# Binder mutations against an MmeI-like N-terminal domain-containing protein

The target is an MmeI-like N-terminal domain-containing protein from the Terrabacteria group.

Target sequence: MASLTPKAFAKRWADAALSERSSYQQHFLDLCDVIGAPKPAEMDPKGEFYTFEKGVEKTGGGKGFADVWFKDHFAIEYKGRHKDLRAAYGQLLQYRESLENPPVLVVTDTDRFEIHTNFTGTVTEVHAFTNEELPDPENMKVLRAMFEDPYSLKPDRTVEGVTEEVAGKFAILADGMRDRGVEPEAAAHFLNM

Starting binder sequence: SLSLKELLVRFSKGTITEEEMNELKNIVQNFKDIIENAPFSEEDRKEDKKIFKEIKELLIKLIEYRPGKLNEKEDKMYEKFRKFLKQ

This is the structural model for those sequences.
């Protein structure tokens, strides 16, 4: 049962200064209260599948920590306000095999959320919103899904399908240019399309 | 050299080499240069720009998913290409 409204959550975190270690855990626990989701210590007292500060090995070597990890659901990386969330996402990409490839990768600065799908062979969908936008039922639906049924977030578009679409669009451009008397320098590349 | 489709497949699978990524970059740049500079009608140029924008958007989507293991050098290579597409 949810014990914190989305509006109360947004107000609480509106002016928060974040230290990555202390404030992020409370933010996540509050998020669990908004959704009515189990908290790590309640669900996993031994820290085996749902924990803060999950130790990881990076792709290519080296150590790091994922701020929150829920096996078969998601991993979350927190940054301070006004920090580059793209760098945080890059960190999660290096961690994801060590985290057993969770279906959802989340980056946040406690106000803005970016929820990235991570299903093998699919094109990533990104669901982005702020605390102010959190009361929107569509945003709450995505948040609940990553806790309760992450596979419901699986995109329909495959990497192979999008790759074919890109190749087709290049062919359309090249054909039009040729019809207008201009040969793209990559002409040899199109002979095999 | 590799066909454009072969380059795109390797790009999307994470198996593209740095040399092959440079080939793909050069192809994208050549299309951009033609669209901007060739003596096309305004209507043809507008349509080509629309299709080219769609291509860039789809390539960016392919970059957001990175299958398998990419080391830091490989990840930086993809990030550099993403920045190139955003210019």
């Amino acid at each position: 049962m949810a014990s914190l409204t989305p509006k109360a959550f947004a107000k609480r975190w509106a002016d928060a200064a974040l230290s990555e270690r202390s404030s992020y855990q409370q933010h996540f626990l509050d998020l669990c209260d908004v959704i009515g989701a189990p908290k790590p210590a309640e669900m996993d007292p031994k820290g085996e599948f749902y924990t803060f500060e999950k130790g990881v090995e990076k792709t290519g070597g080296g150590k790091g920590f994922a701020d929150v990890w829920f096996k078969d659901h998601f991993a979350i990386e927190y940054k301070g306000r006004h920090k580059d969330l793209r760098a945080a996402y890059g960190q999660l990409l290096q961690y994801r095999e060590s985290l057993e490839n969770p279906p959802v990768l989340v980056v946040t600065d406690t106000d803005r959320f970016e929820i990235h799908t991570n299903f093998t062979g699919t094109v990533t969908e990104v669901h982005a919103f702020t605390n102010e936008e959190l009361p929107d039922p569509e945003n709450m639906k995505v948040l609940r899904a990553m806790f309760e049924d992450p596979y419901s977030l699986k995109p329909d578009r495959t990497v192979e399908g999008v790759t074919e679409e890109v190749a087709g669009k290049f062919a359309i451009l090249a054909d039009g240019m040729r019809d207008r008397g201009v040969e793209p320098e990559a002409a040899a590349h199109f002979l095999n399309m | 050299s590799l066909s454009l489709k072969e380059l795109l497949v390797r790009f999307s699978k994470g198996t593209i080499t740095e040399e092959e990524m440079n080939e793909l970059k050069n192809i994208v740049q050549n299309f951009k240069d033609i669209i901007e500079n060739a003596p096309f009608s305004e209507e043809d140029r507008k349509e080509d720009k629309k299709i080219f924008k769609e291509i860039k958007e789809l390539l960016i989507k392919l970059i957001e998913y990175r299958p398998g293991k990419l080391n830091e050098k490989e990840d930086k290579m993809y990030e550099k290409f993403r920045k190139f597409l955003k210019q």

All structures and binding effects described here are computed; none has been measured.

## 1. N30→D

In the binder's second helix, N30 lies against target E185 and hydrogen-bonds to its backbone. Carrying N30→D, the binder is predicted to bind like the starting design, which remains the working design. Aspartate bonds to the backbone of target E185 and A186 and touches P184, so it probably fills asparagine's role.

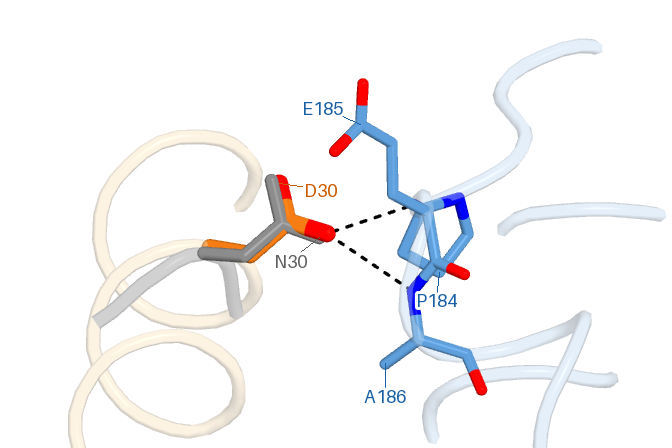
N30→D beside target P184, E185 and A186, with the old side chain gray, the new one orange and target residues blue. Throughout, dashed lines are the polar contacts of just the one model drawn; the text follows the consensus of the predictions, so the two can differ.

## 2. P67→A and K69→V

In the loop after the binder's third helix, P67 grazes target R96, while K69 touches T59 and forms a salt bridge with E97. The mutations leave predicted binding essentially unchanged and are dropped. A67 gains contact with target L93 and a backbone hydrogen bond to R96, while V69 loses the bridge. Gain and loss may cancel, or both may be minor.

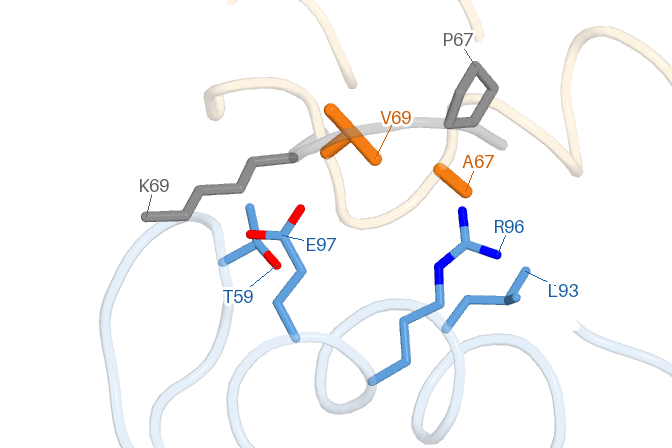
P67→A and K69→V with target T59, L93, R96 and E97.

## 3. S3→H

Near the binder's N-terminus, S3 rests against target H189 and N192. S3→H likely makes the binder neither tighter nor looser, and serine stays. Histidine finds no lasting partner, suggesting that the serine's contacts contribute little.

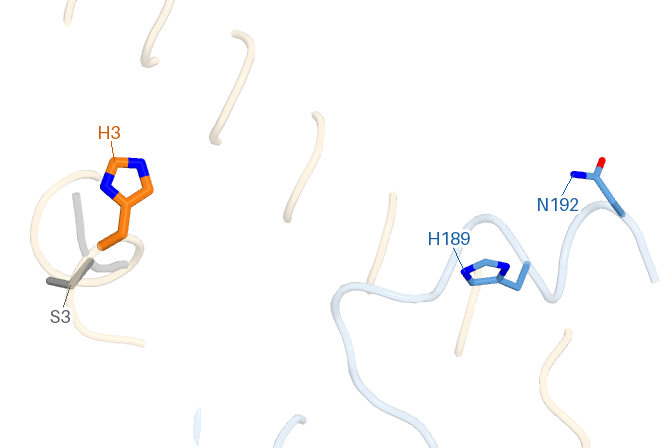
S3→H near target H189 and N192.

## 4. V9→L and K69→R

V9, in the binder's first helix, only brushes target T163; K69 pairs with target E97. Carrying both mutations, the binder is expected to bind like the working design, which is retained. Leucine stays peripheral, and arginine sits near the similarly charged target R96 without bridging to E97. That bridge again appears dispensable.

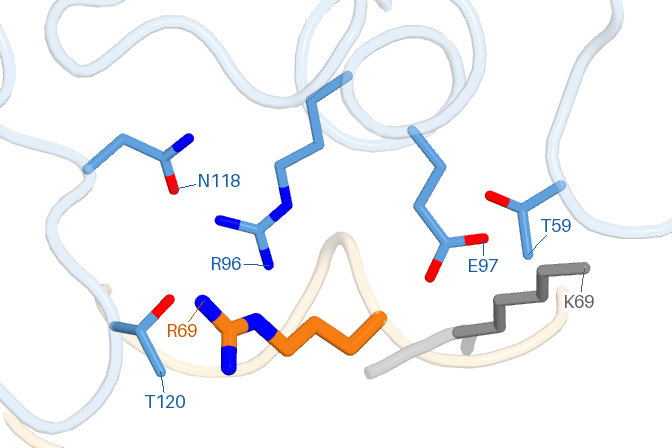
K69→R among target T59, R96, E97, N118 and T120.

## 5. R10→K and L58→E

Binder R10, in the first helix, makes no persistent target contact. L58, in the third, lies against target V162, E165, V166 and K169. Together the mutations strengthen predicted binding, and this variant becomes the working design.

K10 remains uninvolved. E58 keeps contact with both valines and forms a salt bridge with target R157, although it also sits near the negative E165. Glutamate may suit this border between nonpolar and charged surface, its methylene groups covering the valines while its carboxylate reaches the arginine. Neither mutation is tested alone, so the credit remains shared.

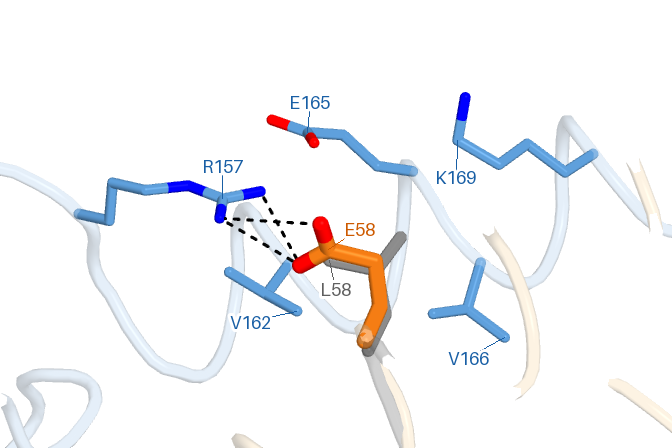
L58→E with target R157, V162, E165, V166 and K169.

## 6. F31→M and R66→E

F31, in the binder's second helix, nestles among target F170, L173, A174, M177 and P184. Binder R66 touches target L93, makes a backbone hydrogen bond to R96 and lies near the positive R86. The mutations likely make the binder looser than the working design and are discarded.

Methionine no longer reaches target M177 or P184, and E66 keeps only a glancing contact with R96. A flexible chain may cover this hydrophobic patch less well than an aromatic ring, but the losses at position 66 could equally be responsible.

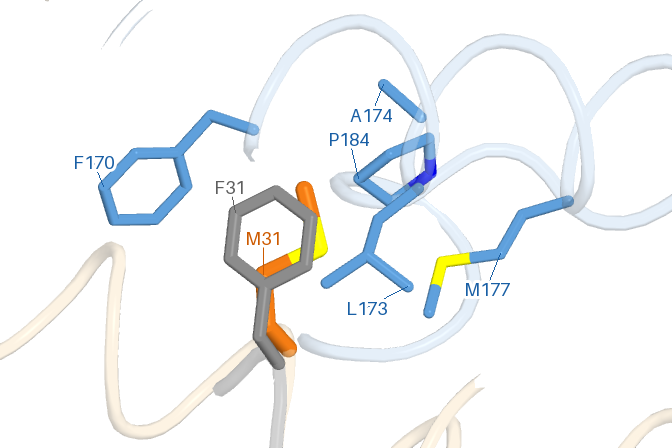
F31→M against target F170, L173, A174, M177 and P184.

## 7. S3→T

In the working design, the binder's N-terminal S3 has no stable target partner. Carrying S3→T, the binder is predicted to bind much as before, and serine stays. Threonine is equally unengaged, so its extra methyl group presumably has nothing to cover.

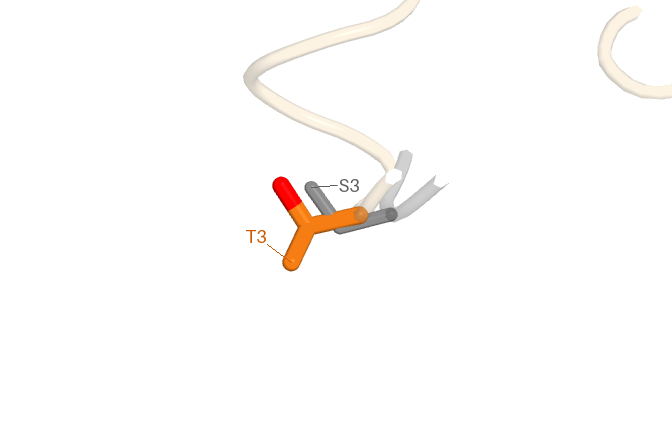
S3→T, with no target residue close enough to be drawn.

## 8. L70→F and N71→D

In the loop before the binder's fourth helix, L70 makes a backbone hydrogen bond to target Q94, and N71 skims T59, G60 and Q94. The mutations leave modelled binding about the same and are set aside. F70 merely grazes Q94, D71 loses contact, and a salt bridge from binder E72 to target K58 disappears. This end of the loop seems to contribute little.

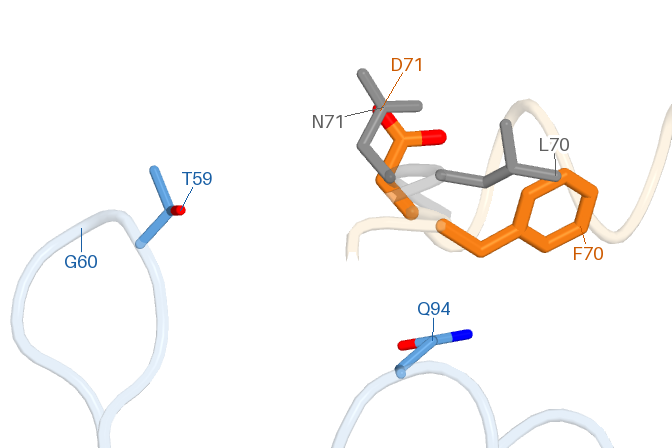
L70→F and N71→D near target T59, G60 and Q94.

## 9. N30→D

Binder N30 still hydrogen-bonds to the backbone of target E185. In this new background, N30→D likely makes the binder neither tighter nor looser, and asparagine is retained. Aspartate again preserves the bond and touches target P184, suggesting that either small polar side chain serves.

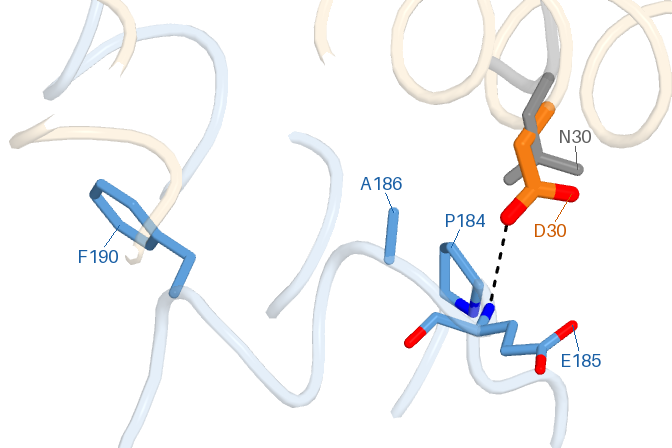
N30→D with target P184, E185, A186 and F190.

## 10. L8→M and F40→I

L8, in the binder's first helix, contacts target V166, A167 and F170. F40, in the loop after its second helix, covers target M177, R180 and V182. Carrying both mutations, the binder is expected to bind like the working design, which stands.

M8 shifts to target T163 and V166, and I40 retains only R180. New nonpolar contacts may compensate, including binder I35 with target L173 and binder A38 with target V182.

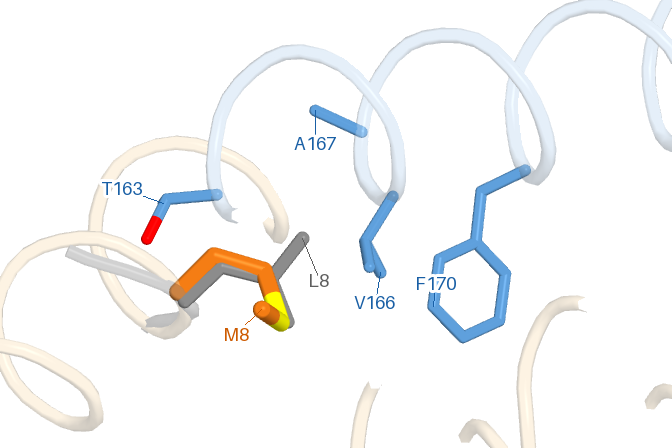
L8→M with target T163, V166, A167 and F170.

## 11. I51→D

I51, in the binder's third helix, leans on target K169 and L173. I51→D leaves predicted binding roughly unchanged and is not kept. Aspartate only brushes L173 and forms no salt bridge with K169. The position may be exposed enough for the charge to remain solvated.

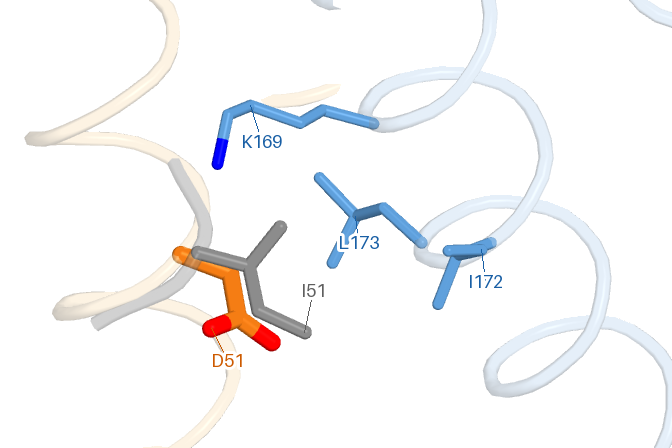
I51→D near target K169, I172 and L173.

## 12. P67→Q

Binder P67, just past the third helix, now makes a backbone hydrogen bond to target R96. P67→Q likely makes the binder much tighter, and this variant becomes the working design.

Glutamine keeps the bond and adds contact with target L93. Its neighbours rearrange: binder E64 trades a backbone bond with target Y89 for one with R96, and binder Y65 meets target G121. Binder R66 leaves target L93 and the positive R86, although binder K69 approaches the positive R96.

Removing proline's ring may let the loop settle differently. Yet A67 made similar contacts with no predicted gain, albeit alongside K69→V in an earlier background, so contacts alone do not explain the size of the effect.

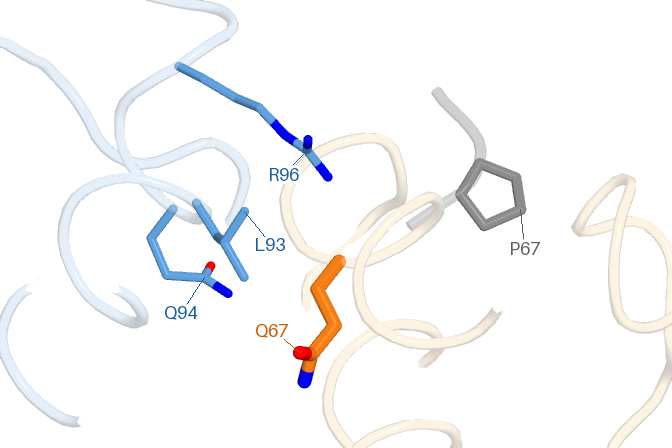
P67→Q with target L93, Q94 and R96, the old binder laid onto the new pose.

## 13. I55→E and G68→Q

I55, in the binder's third helix, sits against target K169, F170 and L173. Binder G68 makes a backbone hydrogen bond to target T59. Carrying both mutations, the binder is predicted to bind far worse than the working design, and the variant is dropped.

E55 loses target L173. Q68 leaves T59, touches L93 and N118, and hydrogen-bonds with R96, T117 and T124. Despite these new bonds, the loop may be strained without glycine's flexibility. Glutamate beside a hydrophobic patch could also be costly; this variant cannot separate the two.

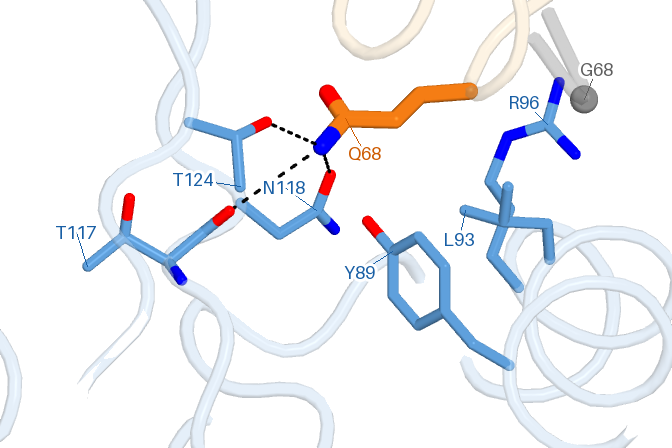
G68→Q with target Y89, L93, R96, T117, N118 and T124, the old binder laid onto the new pose.

## 14. D44→S

Early in the binder's third helix, D44 forms a salt bridge with target R180. D44→S leaves computed binding about the same, and aspartate stays. Serine touches R180 without the charge pairing, perhaps at little cost because binder D48 also bridges to that arginine.

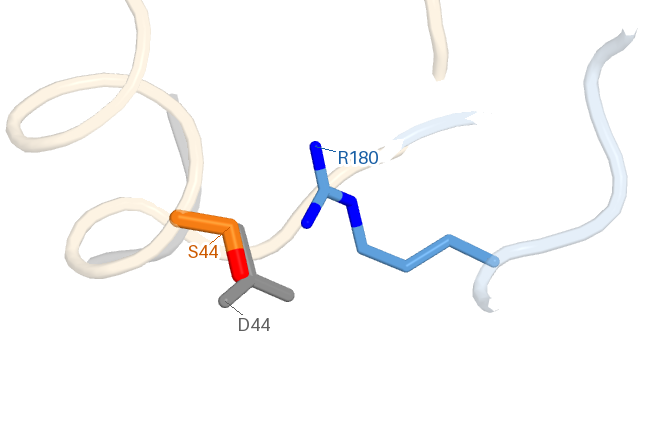
D44→S beside target R180.

## 15. S3→L and I55→D

The binder's N-terminal S3 now touches target H189, while its helical I55 contacts target K169, F170 and L173. The mutations likely make the binder neither tighter nor looser and are not kept.

L3 finds no consistent partner. D55 loses target L173 but contacts V166, K169 and F170, hydrogen-bonding to the F170 backbone. Binder F52 and L59 also meet F170 and may compensate. Negative charge at position 55 is thus unlikely by itself to explain variant 13, which points to G68→Q or to glutamate's greater length.

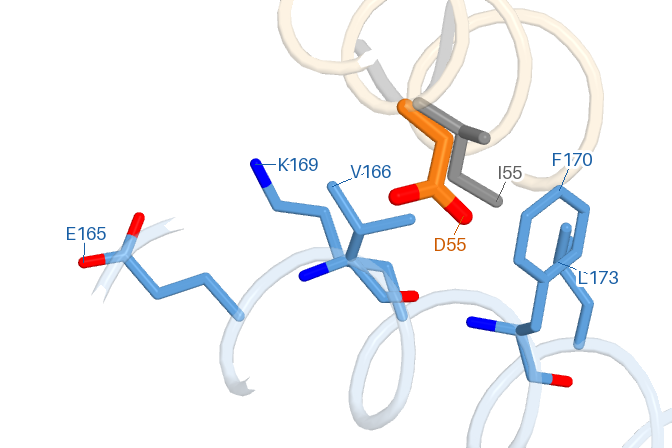
I55→D with target E165, V166, K169, F170 and L173.

## What the target wants from a binder

The best design overall is variant 12, which carries R10→K, L58→E and P67→Q and is predicted to bind far better than the start.

Final binder sequence: SLSLKELLVKFSKGTITEEEMNELKNIVQNFKDIIENAPFSEEDRKEDKKIFKEIKEELIKLIEYRQGKLNEKEDKMYEKFRKFLKQ

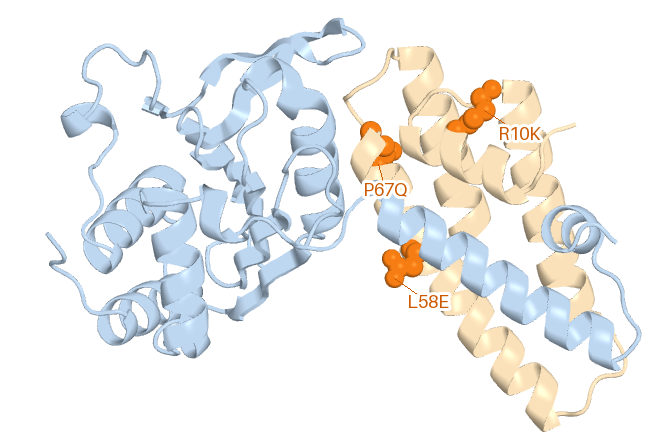
The final complex, with the target pale blue, the binder pale orange and side chains that differ from the start as orange spheres.

The predictions favor nonpolar cover for the target surface around V162, V166, F170, L173 and M177. Binder L4, L8, F31, I34, I35, F40, F52, I55, L59 and L62 supply it, though most are never varied, and positions 8, 40 and 55 tolerate some substitutions.

Along the rim, the predictions favor acidic side chains facing the target's positive charges: binder E58 at R157, E54 at K169, and D44 and D48 at R180. The D44 bridge is expendable, and the gain with E58 comes in company with K10. Position 30 accepts asparagine or aspartate against the target backbone, while position 3 appears indifferent.

The clearest preference is for glutamine over proline at binder position 67, beside target L93 and R96. The combinations to avoid are F31→M with R66→E and, above all, I55→E with G68→Q. Keeping the aromatic ring at 31, arginine at 66 and glycine at 68 is the cautious reading, since added hydrogen bonds do not guarantee tighter predicted binding.